The starting design is an 83-residue helical minibinder set against 7-cyano-7-deazaguanine reductase from Druskaviridae. Its structures and all effects on binding are computed, not measured.

Target sequence: MGDNEVNFRFNPDYDPINSEVLQAVPNPRPDTERTDRHVAKEFSTNCPVDYGVDPDAEDDEVESEGVRDYGEIEIEYVPEDYIVELKSLKYYLMSFEDARISHEEVTAKVWQDLAEILYPDLDEDEAQKRLHVAFDVNPRGGISSQTWVGGIQ

Starting binder sequence: HDDDEDEELVRRAIDELQAMIERGDDPVEVLFQIGQNLFNYMKARQGQAKARRSPLYQRLVSLQMILIEQRKEERQRERRRQQ

The two are predicted to dock like this:
Amino acid sequence: MGDNEVNFRFNPDYDPINSEVLQAVPNPRPDTERTDRHVAKEFSTNCPVDYGVDPDAEDDEVESEGVRDYGEIEIEYVPEDYIVELKSLKYYLMSFEDARISHEEVTAKVWQDLAEILYPDLDEDEAQKRLHVAFDVNPRGGISSQTWVGGIQ
Amino acid sequence: HDDDEDEELVRRAIDELQAMIERGDDPVEVLFQIGQNLFNYMKARQGQAKARRSPLYQRLVSLQMILIEQRKEERQRERRRQQ
């Protein structure tokens, strides 16, 4: 490294979602077959799609608060060696508030981040059997939406 | 000893980040990026599983939780001002 100090102020691809805070702890009852369910009832993101605006439009100065996705994140999973630490889950989900992300992308992102910490020794096919994440989006224009990844519903 | 030097480097950087948060003179987004860069550095040096188990990583998680809260509060103030 020589005499050069590492510069942690480097500003490349900023991502407001903070997957790194999401933590797992050892399952206190690994011999008990169970399903854990957590619901975040006040979840929101800053959806990048502005209904009625061409997504190819070059207007970078449009007000960013025009459209927000609100709803609930539901997480249901069968623990193996690990369970999710609930304080870290709270802050992880809060980090999405400023993210430019659609509800379909949210659902996939949350699923992938949870699978990584809950099932680090399983492949995706095995995690798919054990982890279900759904985003129930509040109605827009009379249409309710739900997107989910993984698991048996 | 290279592991000891990396640990000392990271500990000093985390100490500095904590001091910056306590002073309150820097934009929250700058502090948040420093935290993300520290996470990335530790993961690159130790691998994700080992990094996540380290006490320094856990300490950094606590700081990032503070920053997530501060960012939310700042955003809420901005939205009220625009009404």

Binder helices 1 and 2 lie along the target's N-terminal stretch, from Val6 to Glu20. Helix 3 reaches target Leu22 and Glu116, while helix 4 covers target Val21 and the surface from Lys87 to Asp98. Each mutant is built on the best design so far, the current lead, and compared with it.

The first mutant changes binder Gln36 to Lys and Tyr57 to Trp. Gln36 hydrogen-bonds to the target backbone at Asp15 and Ile17, and Tyr57 does so at Glu20. Predicted binding is much weaker, and no reliable pose emerges. Either mutation could disturb a backbone anchor.

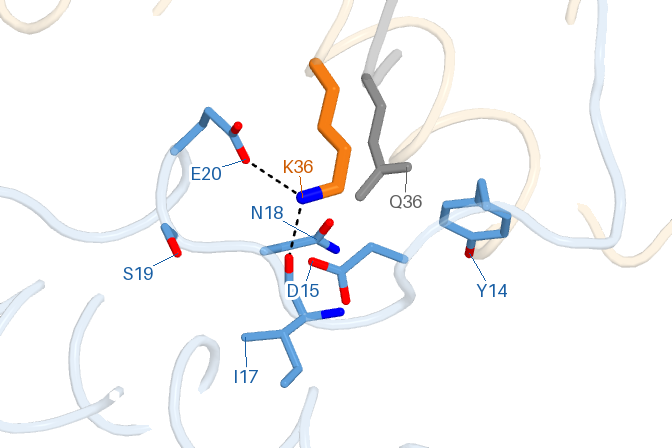
Gln36 to Lys near target Asp15, Ile17 and Glu20, with the old side chain gray, the new one orange and target residues blue. These views use one predicted model apiece and draw its polar contacts as dashes; a bond that most other predictions lack is treated as absent in the text.

The next changes Phe39 to Leu and Val61 to Arg, at positions resting on target Glu20 and Val21, respectively. It ranks far worse and cannot be placed with confidence. A long, charged arginine may fit poorly against valine, though the smaller leucine could also contribute.

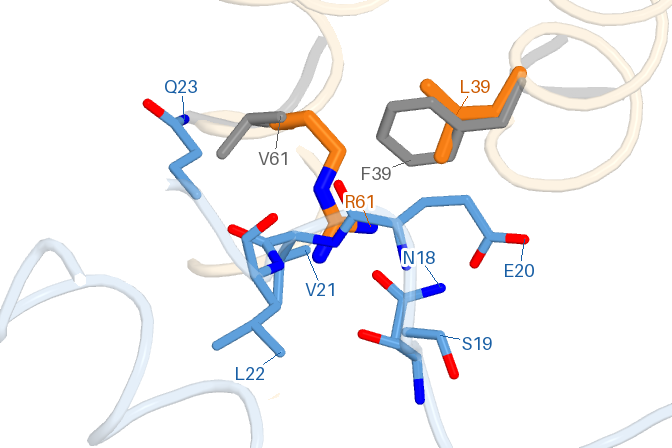
Val61 to Arg and Phe39 to Leu near target Glu20 and Val21, overlaid on the earlier pose.

Gln36 to Lys is next paired with Met65 to Phe, whose methionine lies against target Lys87, Ser88 and Tyr91. The pair is predicted to improve binding greatly and becomes the current lead. Lys36 keeps both backbone hydrogen bonds and adds a salt bridge to target Glu20, while Phe65 extends the methionine's contacts to target Val21. Charge pairing and fuller packing are both plausible causes.

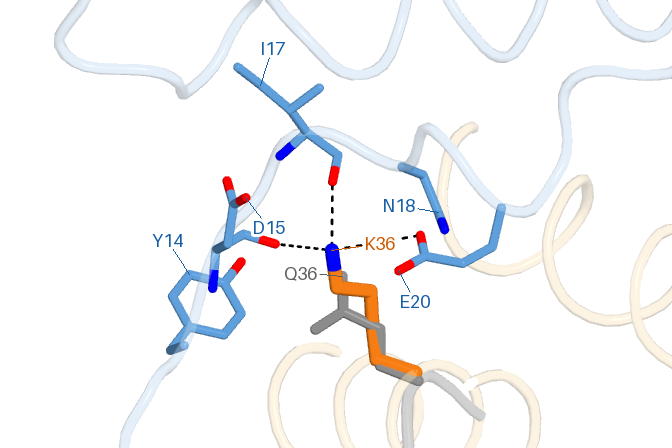
Gln36 to Lys beside target Asp15, Ile17 and Glu20.

Ile34 to Val, Lys36 to Pro and Arg75 to Thr follow. Ile34 touches target Phe8 and Arg9, Lys36 holds the loop just described, and Arg75 pairs with target Asp98. The set is expected to hurt badly. Val34 retains its contacts, but Pro36 makes no lasting ones and Thr75 only grazes Asp98. Lost salt bridges probably matter, and proline may also distort helix 2.

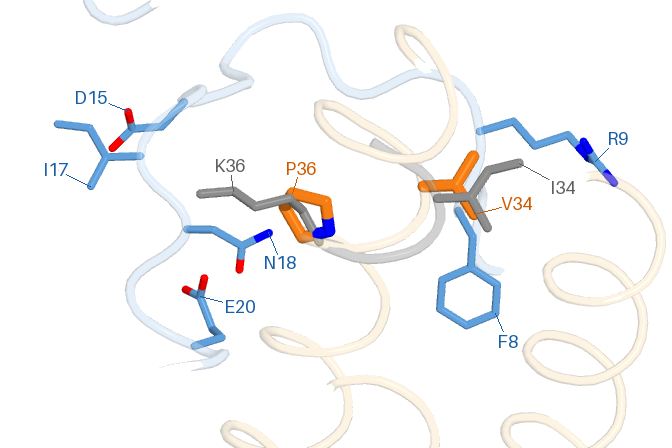
Lys36 to Pro and Ile34 to Val near target Phe8, Arg9, Asp15, Ile17 and Glu20.

Another mutant takes Leu38 to Ala and Tyr57 to Glu, altering contacts with target Phe8 and the Glu20 backbone. It is predicted to be very harmful, and its pose is uncertain. Alanine offers less nonpolar surface, and the new glutamate may be repelled by target Glu20.

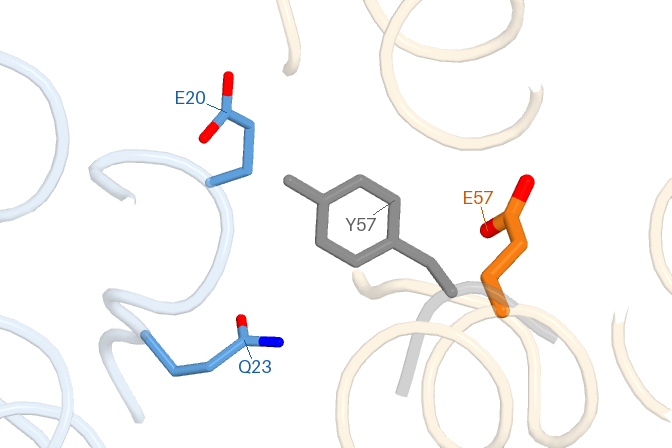
Tyr57 to Glu near target Glu20 and Gln23, overlaid on the earlier pose.

Lys36 to Gln, a reversion, comes with Phe65 to Ile and Arg71 to Ala. Besides the loop and packing contacts of the first two, this affects Arg71's hydrogen bonds to target Tyr14, Pro16 and Ser95 and its salt bridge to Asp98. The mutant ranks much worse. Gln36 holds only the target's Asp15 backbone, Ile65 keeps Val21 and Tyr91, and Ala71 hardly reaches Asp98. All three lose contacts, so the cost may be shared.

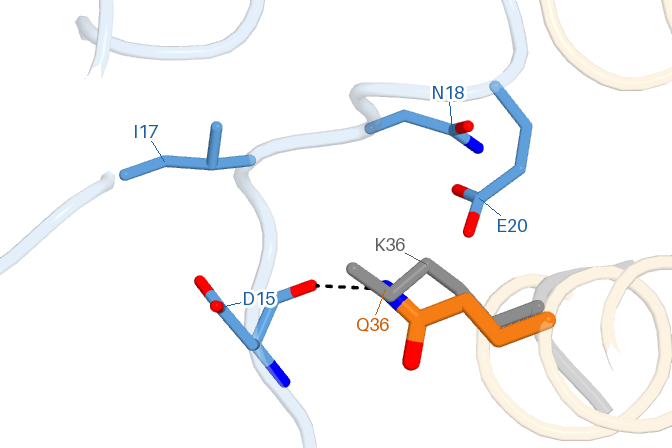
Lys36 to Gln beside target Asp15, Ile17 and Glu20.

Phe39 to Gln and Gln76 to Glu alter a ring lying on target Glu20 and Val21 and a side chain that just brushes target Glu97. Predicted binding is far weaker, with no dependable pose. Glutamine may be a poor substitute for aromatic packing, and Glu76 brings negative charge toward an acidic patch.

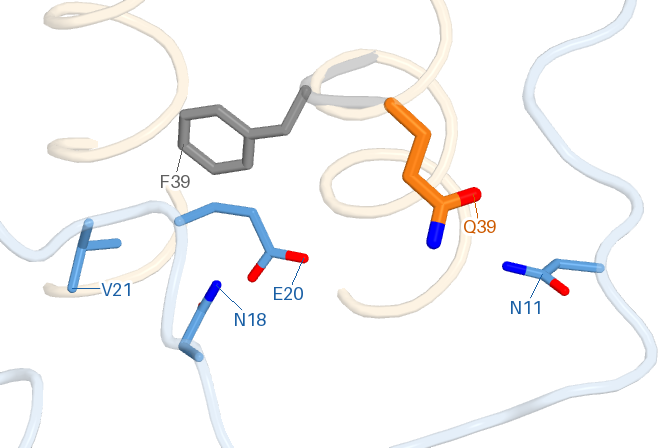
Phe39 to Gln near target Glu20 and Val21, overlaid on the earlier pose.

Gln33 to Asn, at a position touching target Asn11 and Tyr14, is combined with Phe39 to Leu and Phe65 to Ile, whose rings both contact target Val21. Together they are predicted to impair binding severely. Asn33 keeps its partners, but neither Leu39 nor Ile65 reaches Val21, and Ile65 retains only target Tyr91. Thinner packing around Val21 is a likely cause.

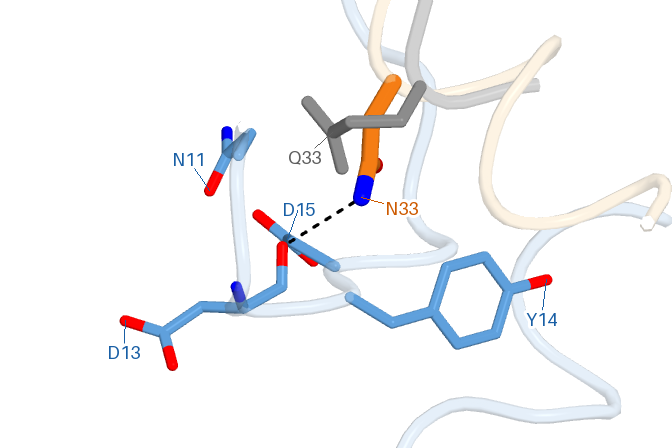
Gln33 to Asn beside target Asn11 and Tyr14.

Ala13 to Gly and Tyr57 to Trp alter residues that meet target Phe8 and the Glu20 backbone. This mutant ranks far worse. Gly13 loses its contact, and although Trp57 still hydrogen-bonds to Glu20, the binder shifts and its Phe32 leaves target Tyr14 and Pro16. The larger ring or a glycine-loosened helix could be responsible.

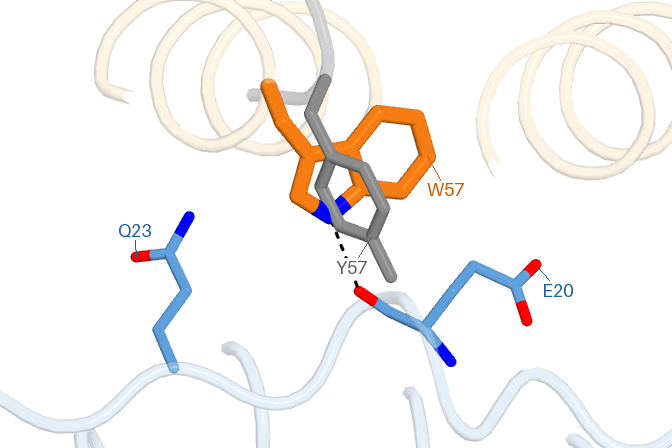
Tyr57 to Trp near target Glu20 and Gln23.

In helix 3, Gln48 to Lys accompanies Ala49 to Arg. Gln48 hydrogen-bonds to target Glu116, while Ala49 has no consistent partner. The pair is predicted to be helpful and is carried into the current lead. Lys48 forms a salt bridge with Glu116, and Arg49 rests on target Pro120 and pairs with Asp121. Binder Arg52 also trades its backbone hydrogen bonds for a salt bridge to Glu116. Positive charge appears to suit this acidic patch, though neither mutation is tested alone.

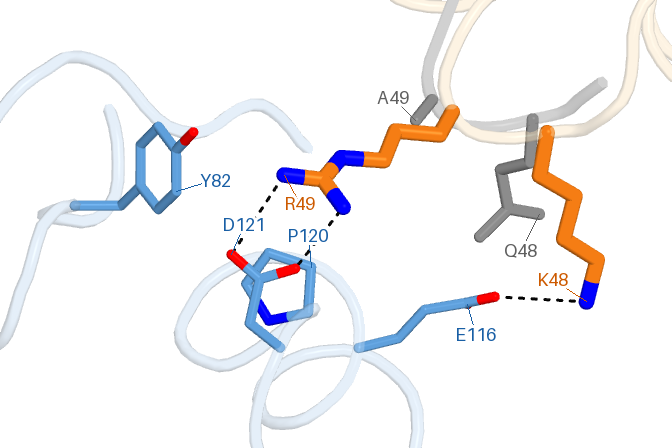
Ala49 to Arg and Gln48 to Lys near target Tyr82, Glu116, Pro120 and Asp121.

Leu38 to Ile and Tyr57 to Trp again concern the contacts with target Phe8 and Glu20. The combination is expected to hurt greatly. Both new residues keep their partners, yet the binder moves, losing the hydrogen bond from its Asn37 to the target's Phe8 backbone. Trp57 is common to three mutants that rank far worse, which suggests that its bulk fits poorly, without isolating it.

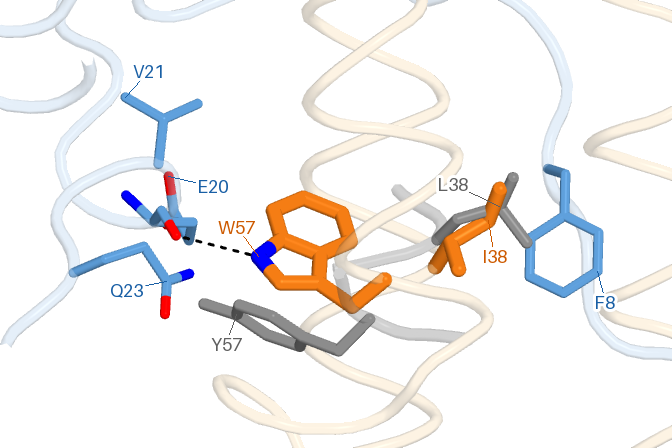
Tyr57 to Trp and Leu38 to Ile near target Phe8, Glu20, Val21 and Gln23.

Phe65 to Leu and Arg75 to Phe replace the ring between target Val21 and Tyr91 and a salt bridge to target Asp98. Predicted binding is much weaker, and the placement is unreliable. Leucine may underfill the site, and phenylalanine cannot pair with aspartate.

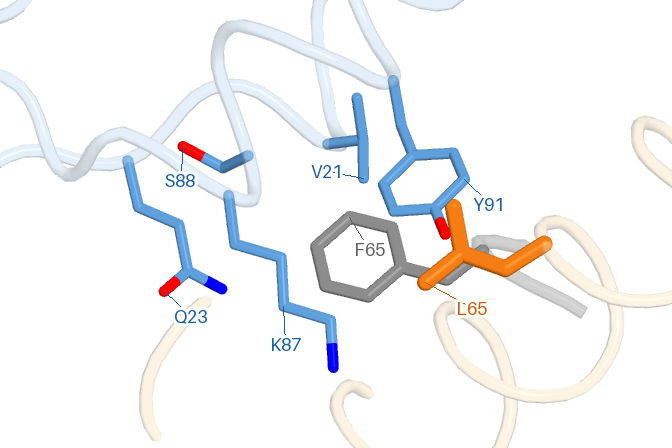
Phe65 to Leu among target Val21, Lys87, Ser88 and Tyr91.

Next come Glu29 to Gln and Ile68 to Leu. Glu29 now only skims target Tyr14, whereas Ile68 sits among target Asn18, Val21, Tyr91, Met94 and Ser95. These conservative mutations are predicted to be very harmful, leaving no trustworthy pose. The site around Ile68 may be sensitive to side-chain branching, but Gln29 cannot be excluded.

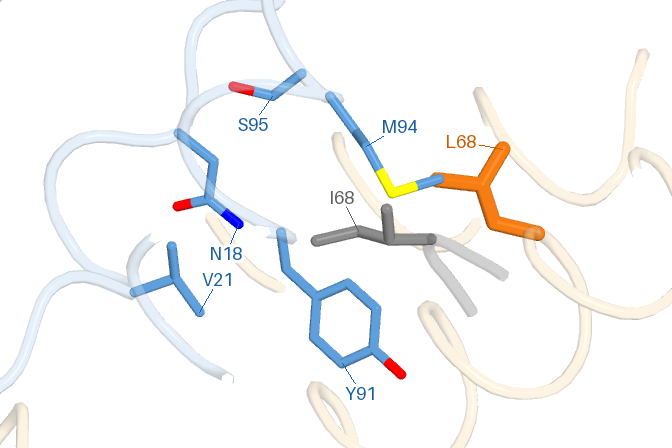
Ile68 to Leu among target Asn18, Val21, Tyr91, Met94 and Ser95.

Met20 to Glu, Leu38 to Trp and Gln58 to Leu alter packing on target Arg9, packing on target Phe8 and a hydrogen bond to target Gln23, respectively. The mutant ranks far worse and has no well-defined pose. Tryptophan may crowd its surroundings, and leucine cannot supply that hydrogen bond.

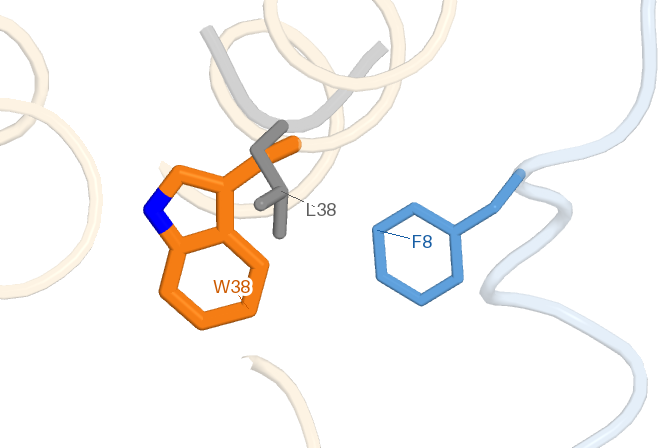
Leu38 to Trp beside target Phe8.

Ala13 to Val and Phe65 to Trp enlarge side chains facing target Phe8 and the target's Val21 and Tyr91 patch. They are predicted to impair binding sharply, and the binder's position is left in doubt. Either residue could be too large for its space.

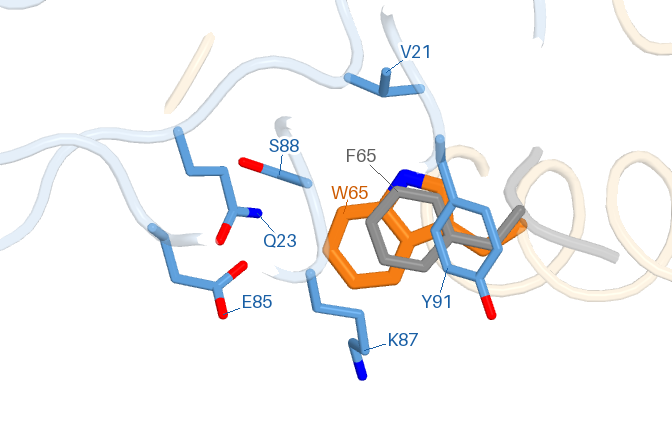
Phe65 to Trp among target Val21, Lys87, Ser88 and Tyr91.

Leu38 to His and Phe65 to Ala also address target Phe8 and that same patch. Predicted binding is far weaker, again without a credible pose. Histidine makes a nonpolar contact more polar, and alanine probably leaves a gap where the ring lay.

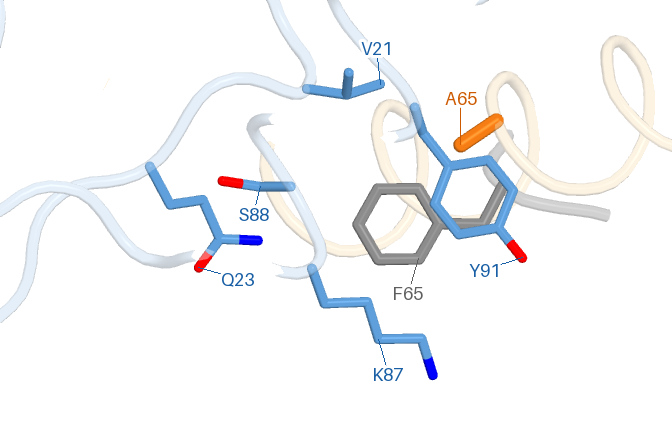
Phe65 to Ala near target Val21, Lys87, Ser88 and Tyr91, overlaid on the earlier pose.

Glu29 to Asp, Gln33 to Asn and Arg53 to Glu are applied together. Glu29 lightly touches target Tyr14, Gln33 lies on target Asn11, and Arg53 has no stable target contact. The set is expected to hurt considerably, and no pose can be trusted. The old contacts explain little, though reversing a charge in helix 3 may be unfavorable against an acidic target.

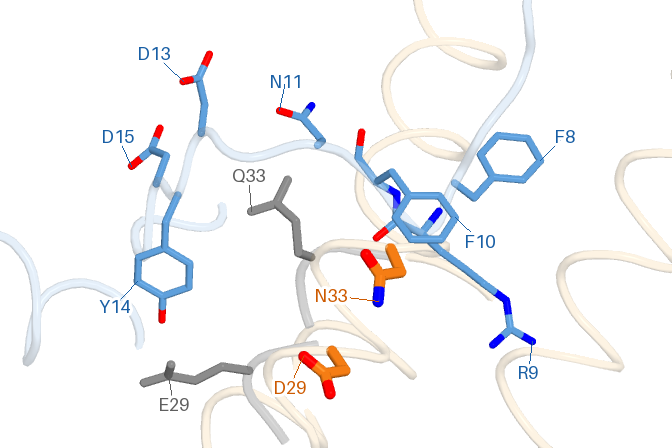
Gln33 to Asn and Glu29 to Asp near target Asn11 and Tyr14, overlaid on the earlier pose.

Glu29 to Asp is then combined with Asp26 to Glu and Tyr41 to Trp. Glu29 makes its glancing contact with target Tyr14, Asp26 has no regular partner, and Tyr41 rests on target Val6 and Phe8. This mutant ranks better and becomes the current lead. Asp29 packs against and hydrogen-bonds to Tyr14, despite the like charge of target Asp98 nearby. Neither Glu26 nor Trp41 holds a steady contact, and binder contacts with target Arg9 are lost. The new hydrogen bond may help, but Asp29 is also in the preceding mutant and cannot take the credit alone.

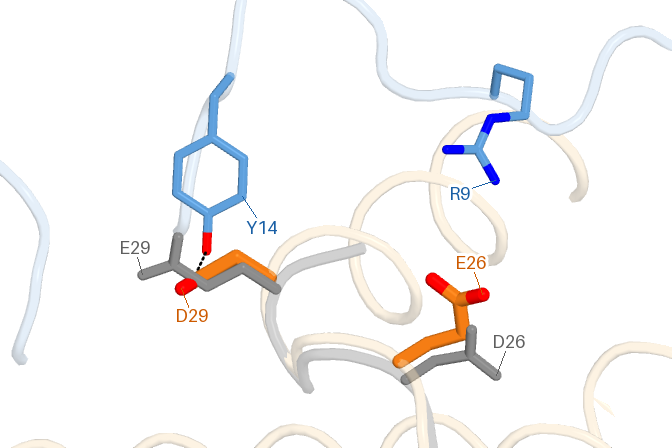
Glu29 to Asp and Asp26 to Glu with target Arg9 and Tyr14.

This design is the best overall, ranking far better than the start with a confidently predicted interface. It carries the new residues Glu26, Asp29, Lys36, Trp41, Lys48, Arg49 and Phe65.

Final binder sequence: HDDDEDEELVRRAIDELQAMIERGDEPVDVLFQIGKNLFNWMKARQGKRKARRSPLYQRLVSLQFILIEQRKEERQRERRRQQ

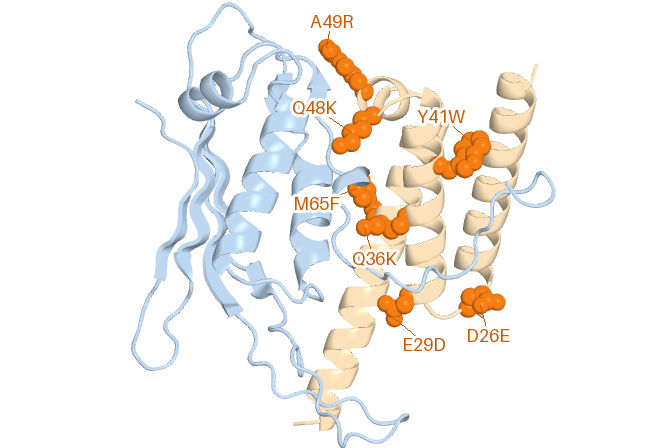
The final complex, with the target pale blue, the binder pale orange and side chains that differ from the start as orange spheres.

For this target, the predictions favor a closely fitted nonpolar center. Binder Phe39, Val61, Phe65 and Ile68 gather around target Val21, with the latter two also covering Tyr91, while binder Phe32 lies on target Tyr14 and Pro16. The target's exposed loop backbone calls for hydrogen-bond donors, supplied by binder Lys36, Tyr57 and Arg71, and its Tyr14 accommodates a short polar partner in Asp29. Around this center, positive side chains are favored: binder Lys43 for target Glu20, Lys48 and Arg52 for Glu116, Arg49 for Asp121, Lys72 for Glu97, and Arg71 and Arg75 for Asp98.

The predictions disfavor replacing binder Phe39 or Tyr57, making Phe65 smaller or larger, reshaping Ile68 or Leu38, stripping arginines that face target Asp98, and placing proline in helix 2. Because every mutant combines mutations, these preferences are inferred from patterns rather than established for single residues.